# Nanobody variants against an ArnR1-like winged helix domain

The target is an ArnR1-like winged helix-turn-helix domain-containing protein from Sulfolobaceae, possibly represented here by a single domain.

Target sequence: MSRKRNRMEIIANILEECKGGIKKTRLMYKTNLSYRLFCKYTRLLEKKGLITFVDNEYRLTAKGYDYLNRVKEYINLLKKLKEMRESLEDLKDEKQLIKR

Starting nanobody (VHH): QVQLVESGGGSVQAGGSLRLSCAASGRTFSIDDMAWFRQAPGKERENVAVIDLEVDETYYAESVKGRFTISRDNAKNTVYLQMNSLKPEDTAVYYCAASDDPADNVYDPNEYDYWGQGTQVTVSS

The site on the target comprised helical residues R7, I10, R36, L37, K40 and Y41, and loop residues K4, R5, N6, N32, L33 and S34. Numbering runs sequentially along each chain, without an antibody scheme.

All structures and effects described here were computed predictions evaluated at the interface, not measurements. Mutations always refer to the nanobody. Each variant was built from and compared with the reference, the best design up to that point.

## Around target K4, R36 and K40

In the starting design, D33 of CDR1 formed a salt bridge with target R36, and S99 of CDR3 hydrogen-bonded to target K4. D33->E + S99->A improved predicted binding and became the reference. E33 kept the salt bridge, while A99 only grazed K4. Glutamate's longer reach may have suited the arginine, although neither mutation was tested alone.

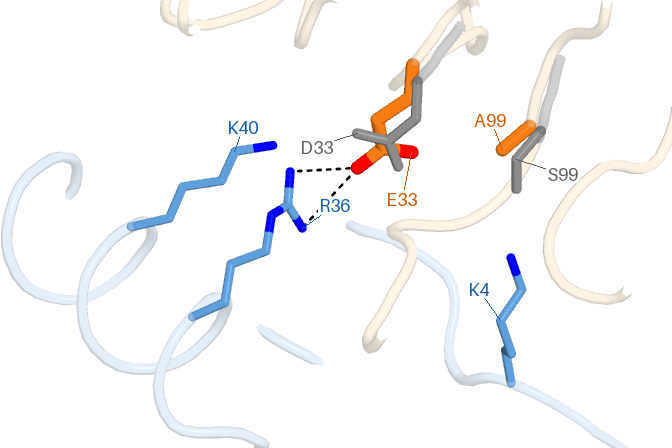
D33->E + S99->A near target K4, R36 and K40, with old side chains gray, new ones orange and target residues blue. The close-ups each come from a single predicted structure, whose polar contacts are dashed; the text follows the consensus of the predictions, so the two can differ.

V55->Y + E111->D changed a CDR2 valine resting against target K40 and L44, and a CDR3 glutamate that held target K4 by a salt bridge and a backbone hydrogen bond. Predicted affinity decreased sharply, and no reliable pose emerged. Tyrosine may have been too bulky, or aspartate too short.

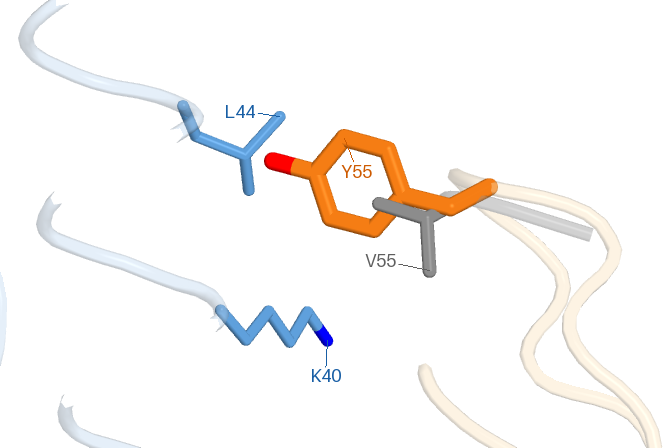
V55->Y overlaid on the reference pose, beside target K40 and L44.

E33->D + E54->L + P102->I involved the bridge to target R36, the CDR2 salt bridges to target R7 and K40, and a CDR3 proline nestled among target N6, R7, I10, L37 and Y41. The variant was predicted to bind far worse and could not be placed with confidence. Since the starting design had tolerated D33, losing E54's charge or proline's shape seemed likelier causes.

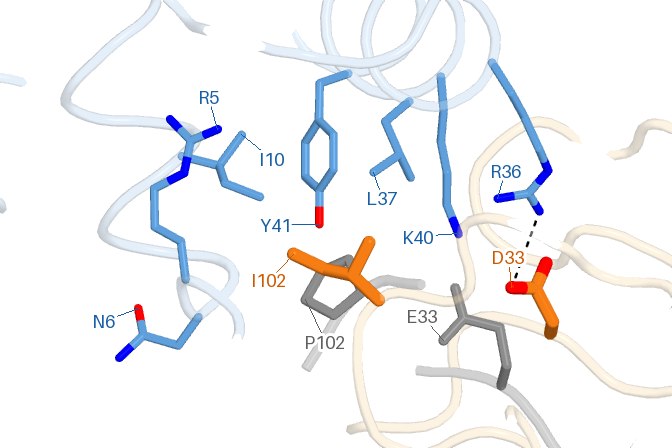
P102->I and E33->D with target N6, I10, R36, L37, K40 and Y41.

Y59 in CDR2 hydrogen-bonded to target R36, while D101 in CDR3 lay along target K4, R5 and N6 and made a backbone hydrogen bond to K4. With Y59->W + D101->F, predicted binding was greatly reduced and the pose was uncertain. Larger rings may have fitted poorly against these polar partners.

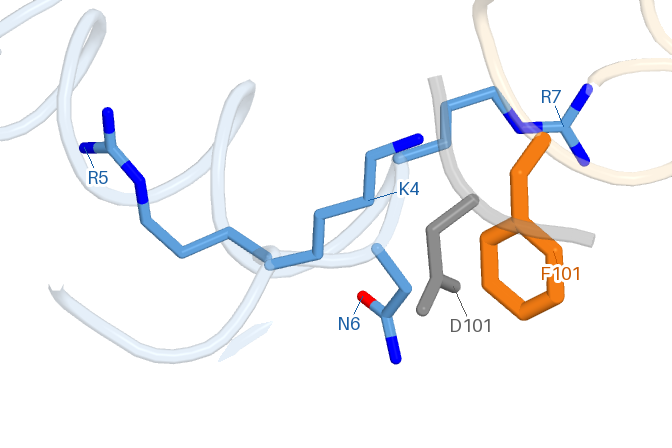
D101->F beside target K4, R5, N6 and R7.

E33->Q + D52->W + E111->Q replaced acids paired with target R36, with R36 and K40, and with K4, respectively. Predicted affinity decreased steeply, leaving no dependable complex. Removing so much negative charge opposite a basic surface was a plausible cause, as was tryptophan's bulk.

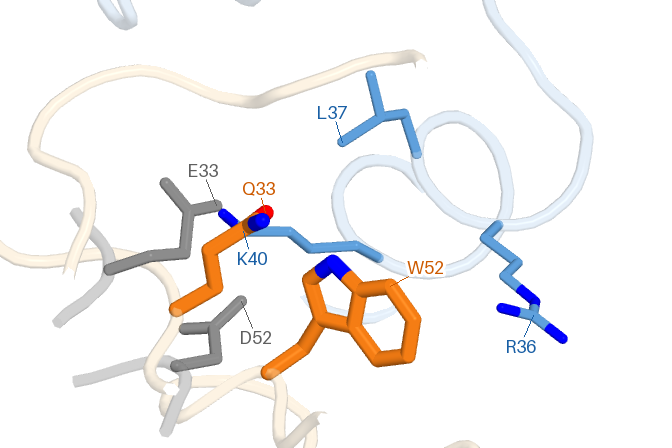
D52->W and E33->Q near target R36, L37 and K40.

F29->Y + D32->N + E33->Y lay entirely in CDR1, where F29 had no consistent target contact, D32 brushed target K40 and Y41, and E33 bridged to target R36. Predicted binding was reduced. Y29 stayed out of contact, N32 hydrogen-bonded to K40, and Y33 to R36 and K40. Nanobody E54 gained a hydrogen bond to Y41, but D52 lost its bridge to R36, V55 its packing on target L44, and D101 its backbone bond to target K4. The neutral hydrogen bonds apparently did not compensate.

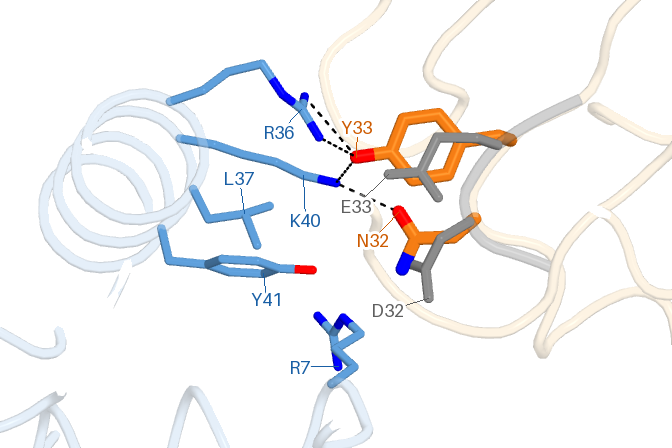
E33->Y and D32->N with target R7, R36, L37, K40 and Y41.

V55->Q + D113->W altered the valine against target K40 and L44 and a CDR3 aspartate that scarcely reached target K4. This variant was predicted to bind much worse, with no trustworthy pose. Glutamine may have packed less well than valine, though tryptophan could also have disturbed CDR3.

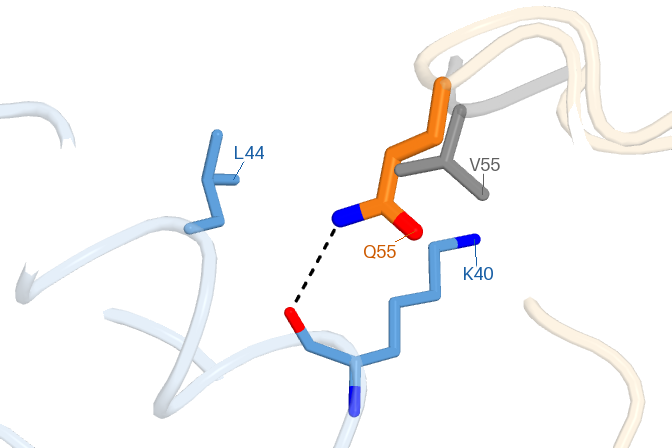
V55->Q beside target K40 and L44.

## CDR2 and the middle of CDR3

V55->L + Y59->E + P102->M changed the packing on target K40 and L44, the hydrogen bond to target R36, and the proline contacting target N6, R7, I10, L37 and Y41. Predicted affinity decreased greatly. L55 additionally touched target R43, and E59 bridged to R36. New salt bridges also joined nanobody D32 to R7, E33 to K40 and E57 to R43. However, M102 retained only L37 and Y41, D52 lost its bridge to R36, and E54 lost K40. Extra ion pairs seemingly could not replace the original fit.

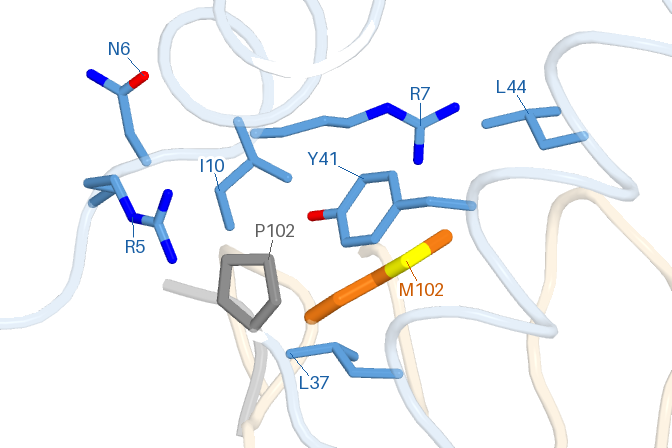
P102->M among target N6, R7, I10, L37 and Y41.

Y59->E + D101->E replaced the tyrosine bonded to target R36 and lengthened the aspartate lying along target K4, R5 and N6. The pair was predicted to bind worse. E59 formed a salt bridge with R36 and nanobody E54 gained a hydrogen bond to target Y41, but E101 lost both R5 and the backbone bond to K4. Local fit appeared to matter more than added charge.

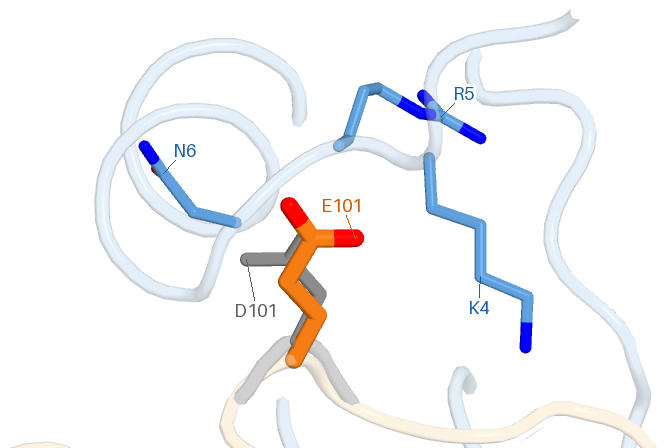
D101->E beside target K4, R5 and N6.

Both residues in E33->V + V106->Q contacted target R36, E33 through a salt bridge and V106 of CDR3 through packing. Predicted binding was strongly reduced, and the model settled on no clear pose. Arginine offers a charged tip and a hydrocarbon stem, and these mutations probably weakened the match to both.

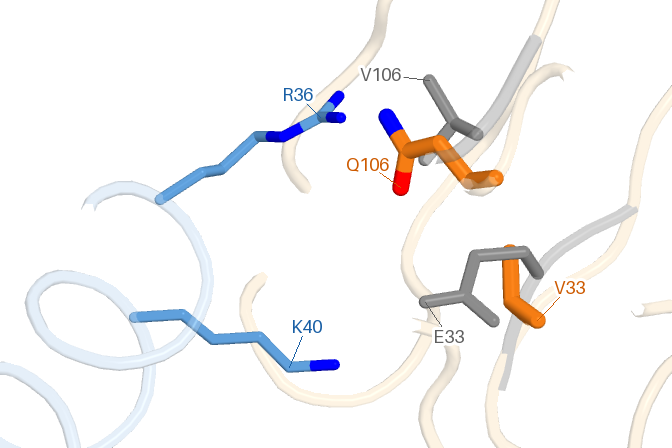
V106->Q and E33->V near target R36 and K40.

D32->L + V55->I + D104->N changed the aspartate skimming target K40 and Y41, the valine against target K40 and L44, and a CDR3 aspartate that packed and hydrogen-bonded with target S34. Predicted affinity increased, making this the reference. L32 packed against target R7, and I55 kept K40 but not L44. N104 preserved the S34 contacts and added a hydrogen bond to its backbone, plausibly because an amide can donate as well as accept. The gain could not be assigned to one mutation.

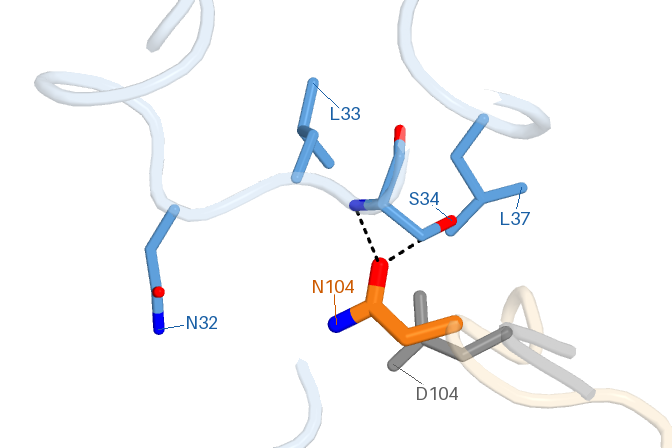
D104->N with target N32, L33, S34 and L37.

D52 bridged to target R36 and K40, and the newly introduced I55 rested on K40. D52->H + I55->L greatly reduced predicted binding and gave no credible pose. Mostly neutral histidine would be a poor substitute for an acid between basic residues, and leucine branches differently from valine and isoleucine.

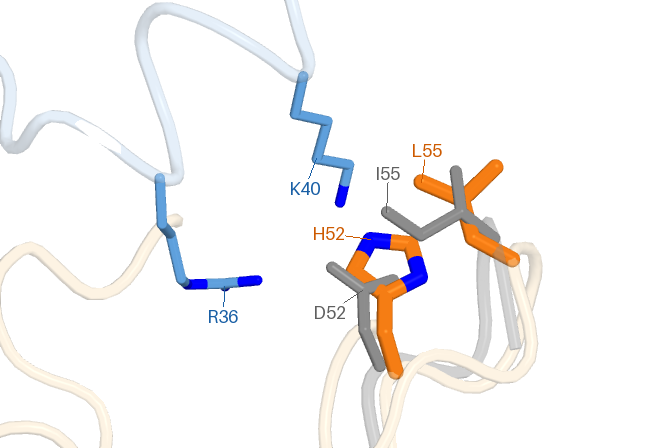
I55->L and D52->H overlaid on the reference pose, near target R36 and K40.

## CDR3 and its neighbors along the target loops

Y59->W + N104->F changed a tyrosine now only glancing target R36 and the asparagine bonded to target S34. Predicted affinity decreased sharply. The nanobody shifted position, and neither new ring kept a stable target contact. Phenylalanine's inability to make N104's side-chain hydrogen bonds may have contributed.

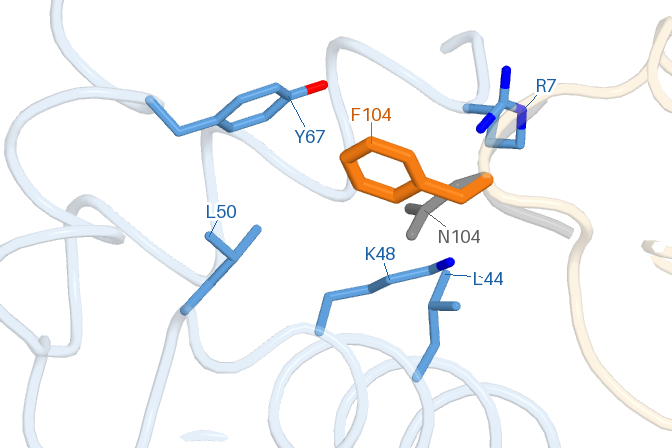
N104->F with target R7, L44, K48, L50 and Y67, the reference overlaid on the variant's pose.

A103->F + N104->L altered adjacent CDR3 residues that made a backbone hydrogen bond to target R36 and hydrogen bonds to target S34, respectively. The variant was predicted to bind far worse, and its placement was unreliable. The ring may have crowded a close backbone approach, while leucine offered S34 no polar side chain.

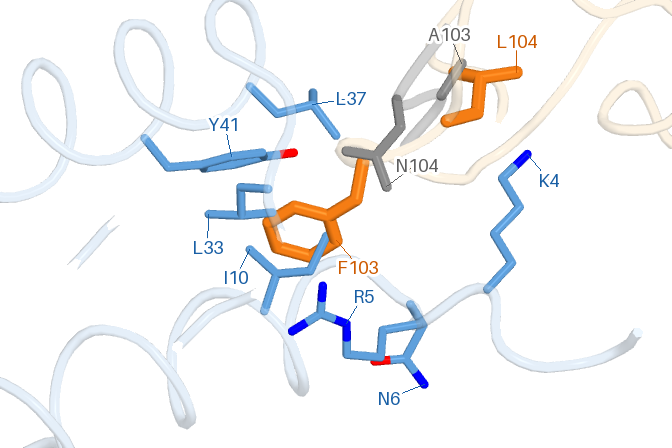
A103->F + N104->L overlaid on the reference pose, near target N6, I10, L33, L37 and Y41.

D101 contacted target K4 and N6, and P102 sat among target N6, R7, I10, L37 and Y41. After D101->Q + P102->Y, predicted binding was severely reduced, with no well-defined pose. Proline restrains the backbone while supplying a compact nonpolar surface, and tyrosine probably reproduced neither property.

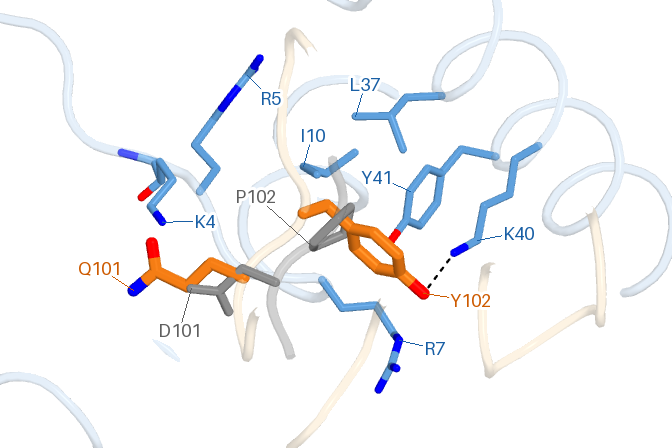
P102->Y and D101->Q with target K4, R5, R7, I10, L37 and Y41.

E54->W + P102->D replaced the acid bridging target R7 and K40 and the same enclosed proline. Predicted affinity decreased heavily, and no convincing complex formed. The likely costs were lost salt bridges and a charge placed against nonpolar target I10 and L37.

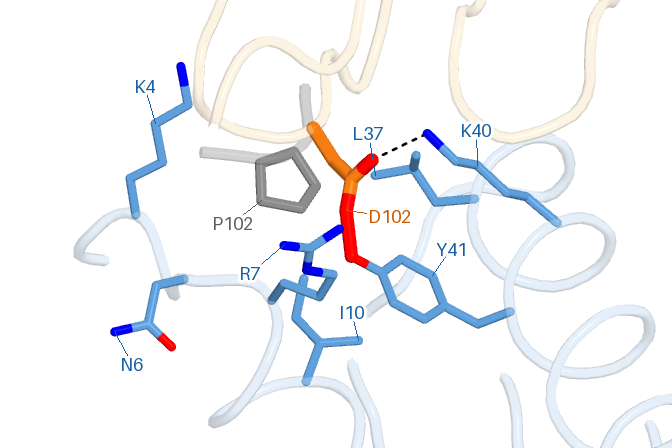
P102->D among target N6, R7, I10, L37 and Y41.

E54->D + Y59->E + N104->I involved the bridges to target R7 and K40, a marginal contact with target R36, and the hydrogen bonds to target S34. The combination was predicted to bind much worse, and its pose remained unresolved. Aspartate may have lacked the necessary reach, but the loss of N104's amide was an equally plausible cause.

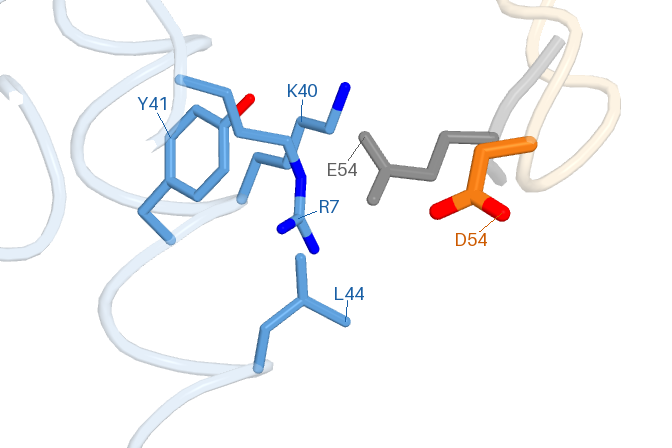
E54->D overlaid on the reference pose, with target R7, K40, Y41 and L44.

## The edges of the interface

L32->I + D113->N changed the leucine against target R7 and an aspartate that no longer had a regular target contact. Predicted binding was essentially unchanged, so the reference stayed. I32 only brushed target R7, K40 and Y41, N113 remained out of contact, and nanobody E54 gained a hydrogen bond to Y41. Both positions appeared to tolerate conservative changes.

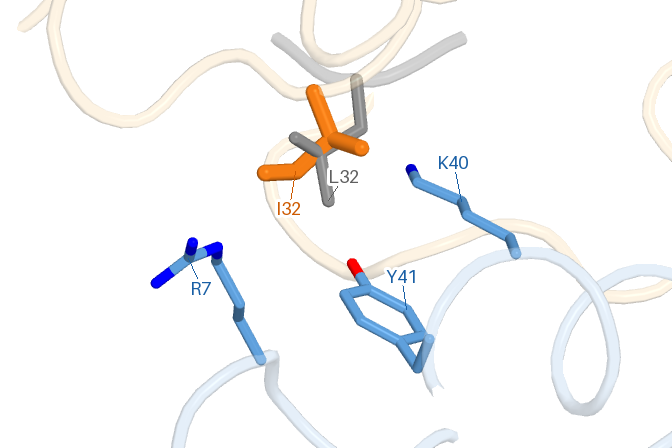
L32->I near target R7, K40 and Y41.

In CDR3, D100 had no persistent target contact, while V106 packed against target R36. D100->S + V106->I improved predicted binding and was carried forward. S100 stayed out of contact, and I106 kept R36. Nanobody Y59 now packed on R36 too, while N104 gained a hydrogen bond to the backbone of target N32 and packing against target L33. Either mutation might have helped the loop settle.

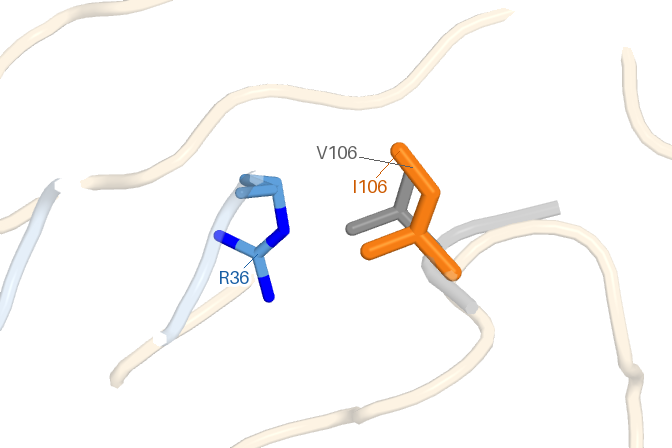
V106->I beside target R36.

## The resulting interface

That variant was the best overall. It carried D32->L + D33->E + V55->I + S99->A + D100->S + D104->N + V106->I and was predicted to bind far better than the starting design, with a confidently modelled interface.

Final nanobody: QVQLVESGGGSVQAGGSLRLSCAASGRTFSILEMAWFRQAPGKERENVAVIDLEIDETYYAESVKGRFTISRDNAKNTVYLQMNSLKPEDTAVYYCAAASDPANNIYDPNEYDYWGQGTQVTVSS

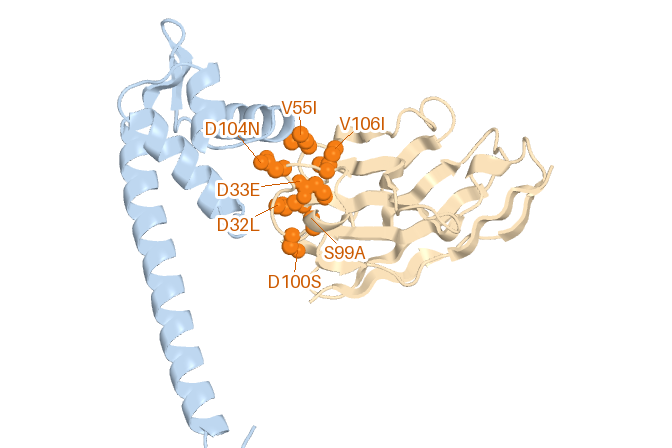
The final complex, with the target pale blue, the nanobody pale orange and side chains differing from the start as orange spheres.

Because mutations always came in groups, preferences at individual positions remained inferences. The predictions favored acids facing the target's basic residues: nanobody E33 at R36, D52 at R36 and K40, E54 at R7 and K40, and E111 at K4. Aliphatic side chains complemented them, with nanobody L32 against R7, I55 against K40 and I106 against R36, which Y59 also contacted.

In the middle of CDR3, the predictions favored short D101 along target K4 and N6, compact P102 against target I10, L37 and Y41, small A103 with its backbone bonded to target R36, and polar N104 at the target's N32–S34 loop. They disfavored variants that neutralized the bridging acids, replaced P102, made position 104 hydrophobic, put glutamate at 59, or introduced large aromatics at the interface.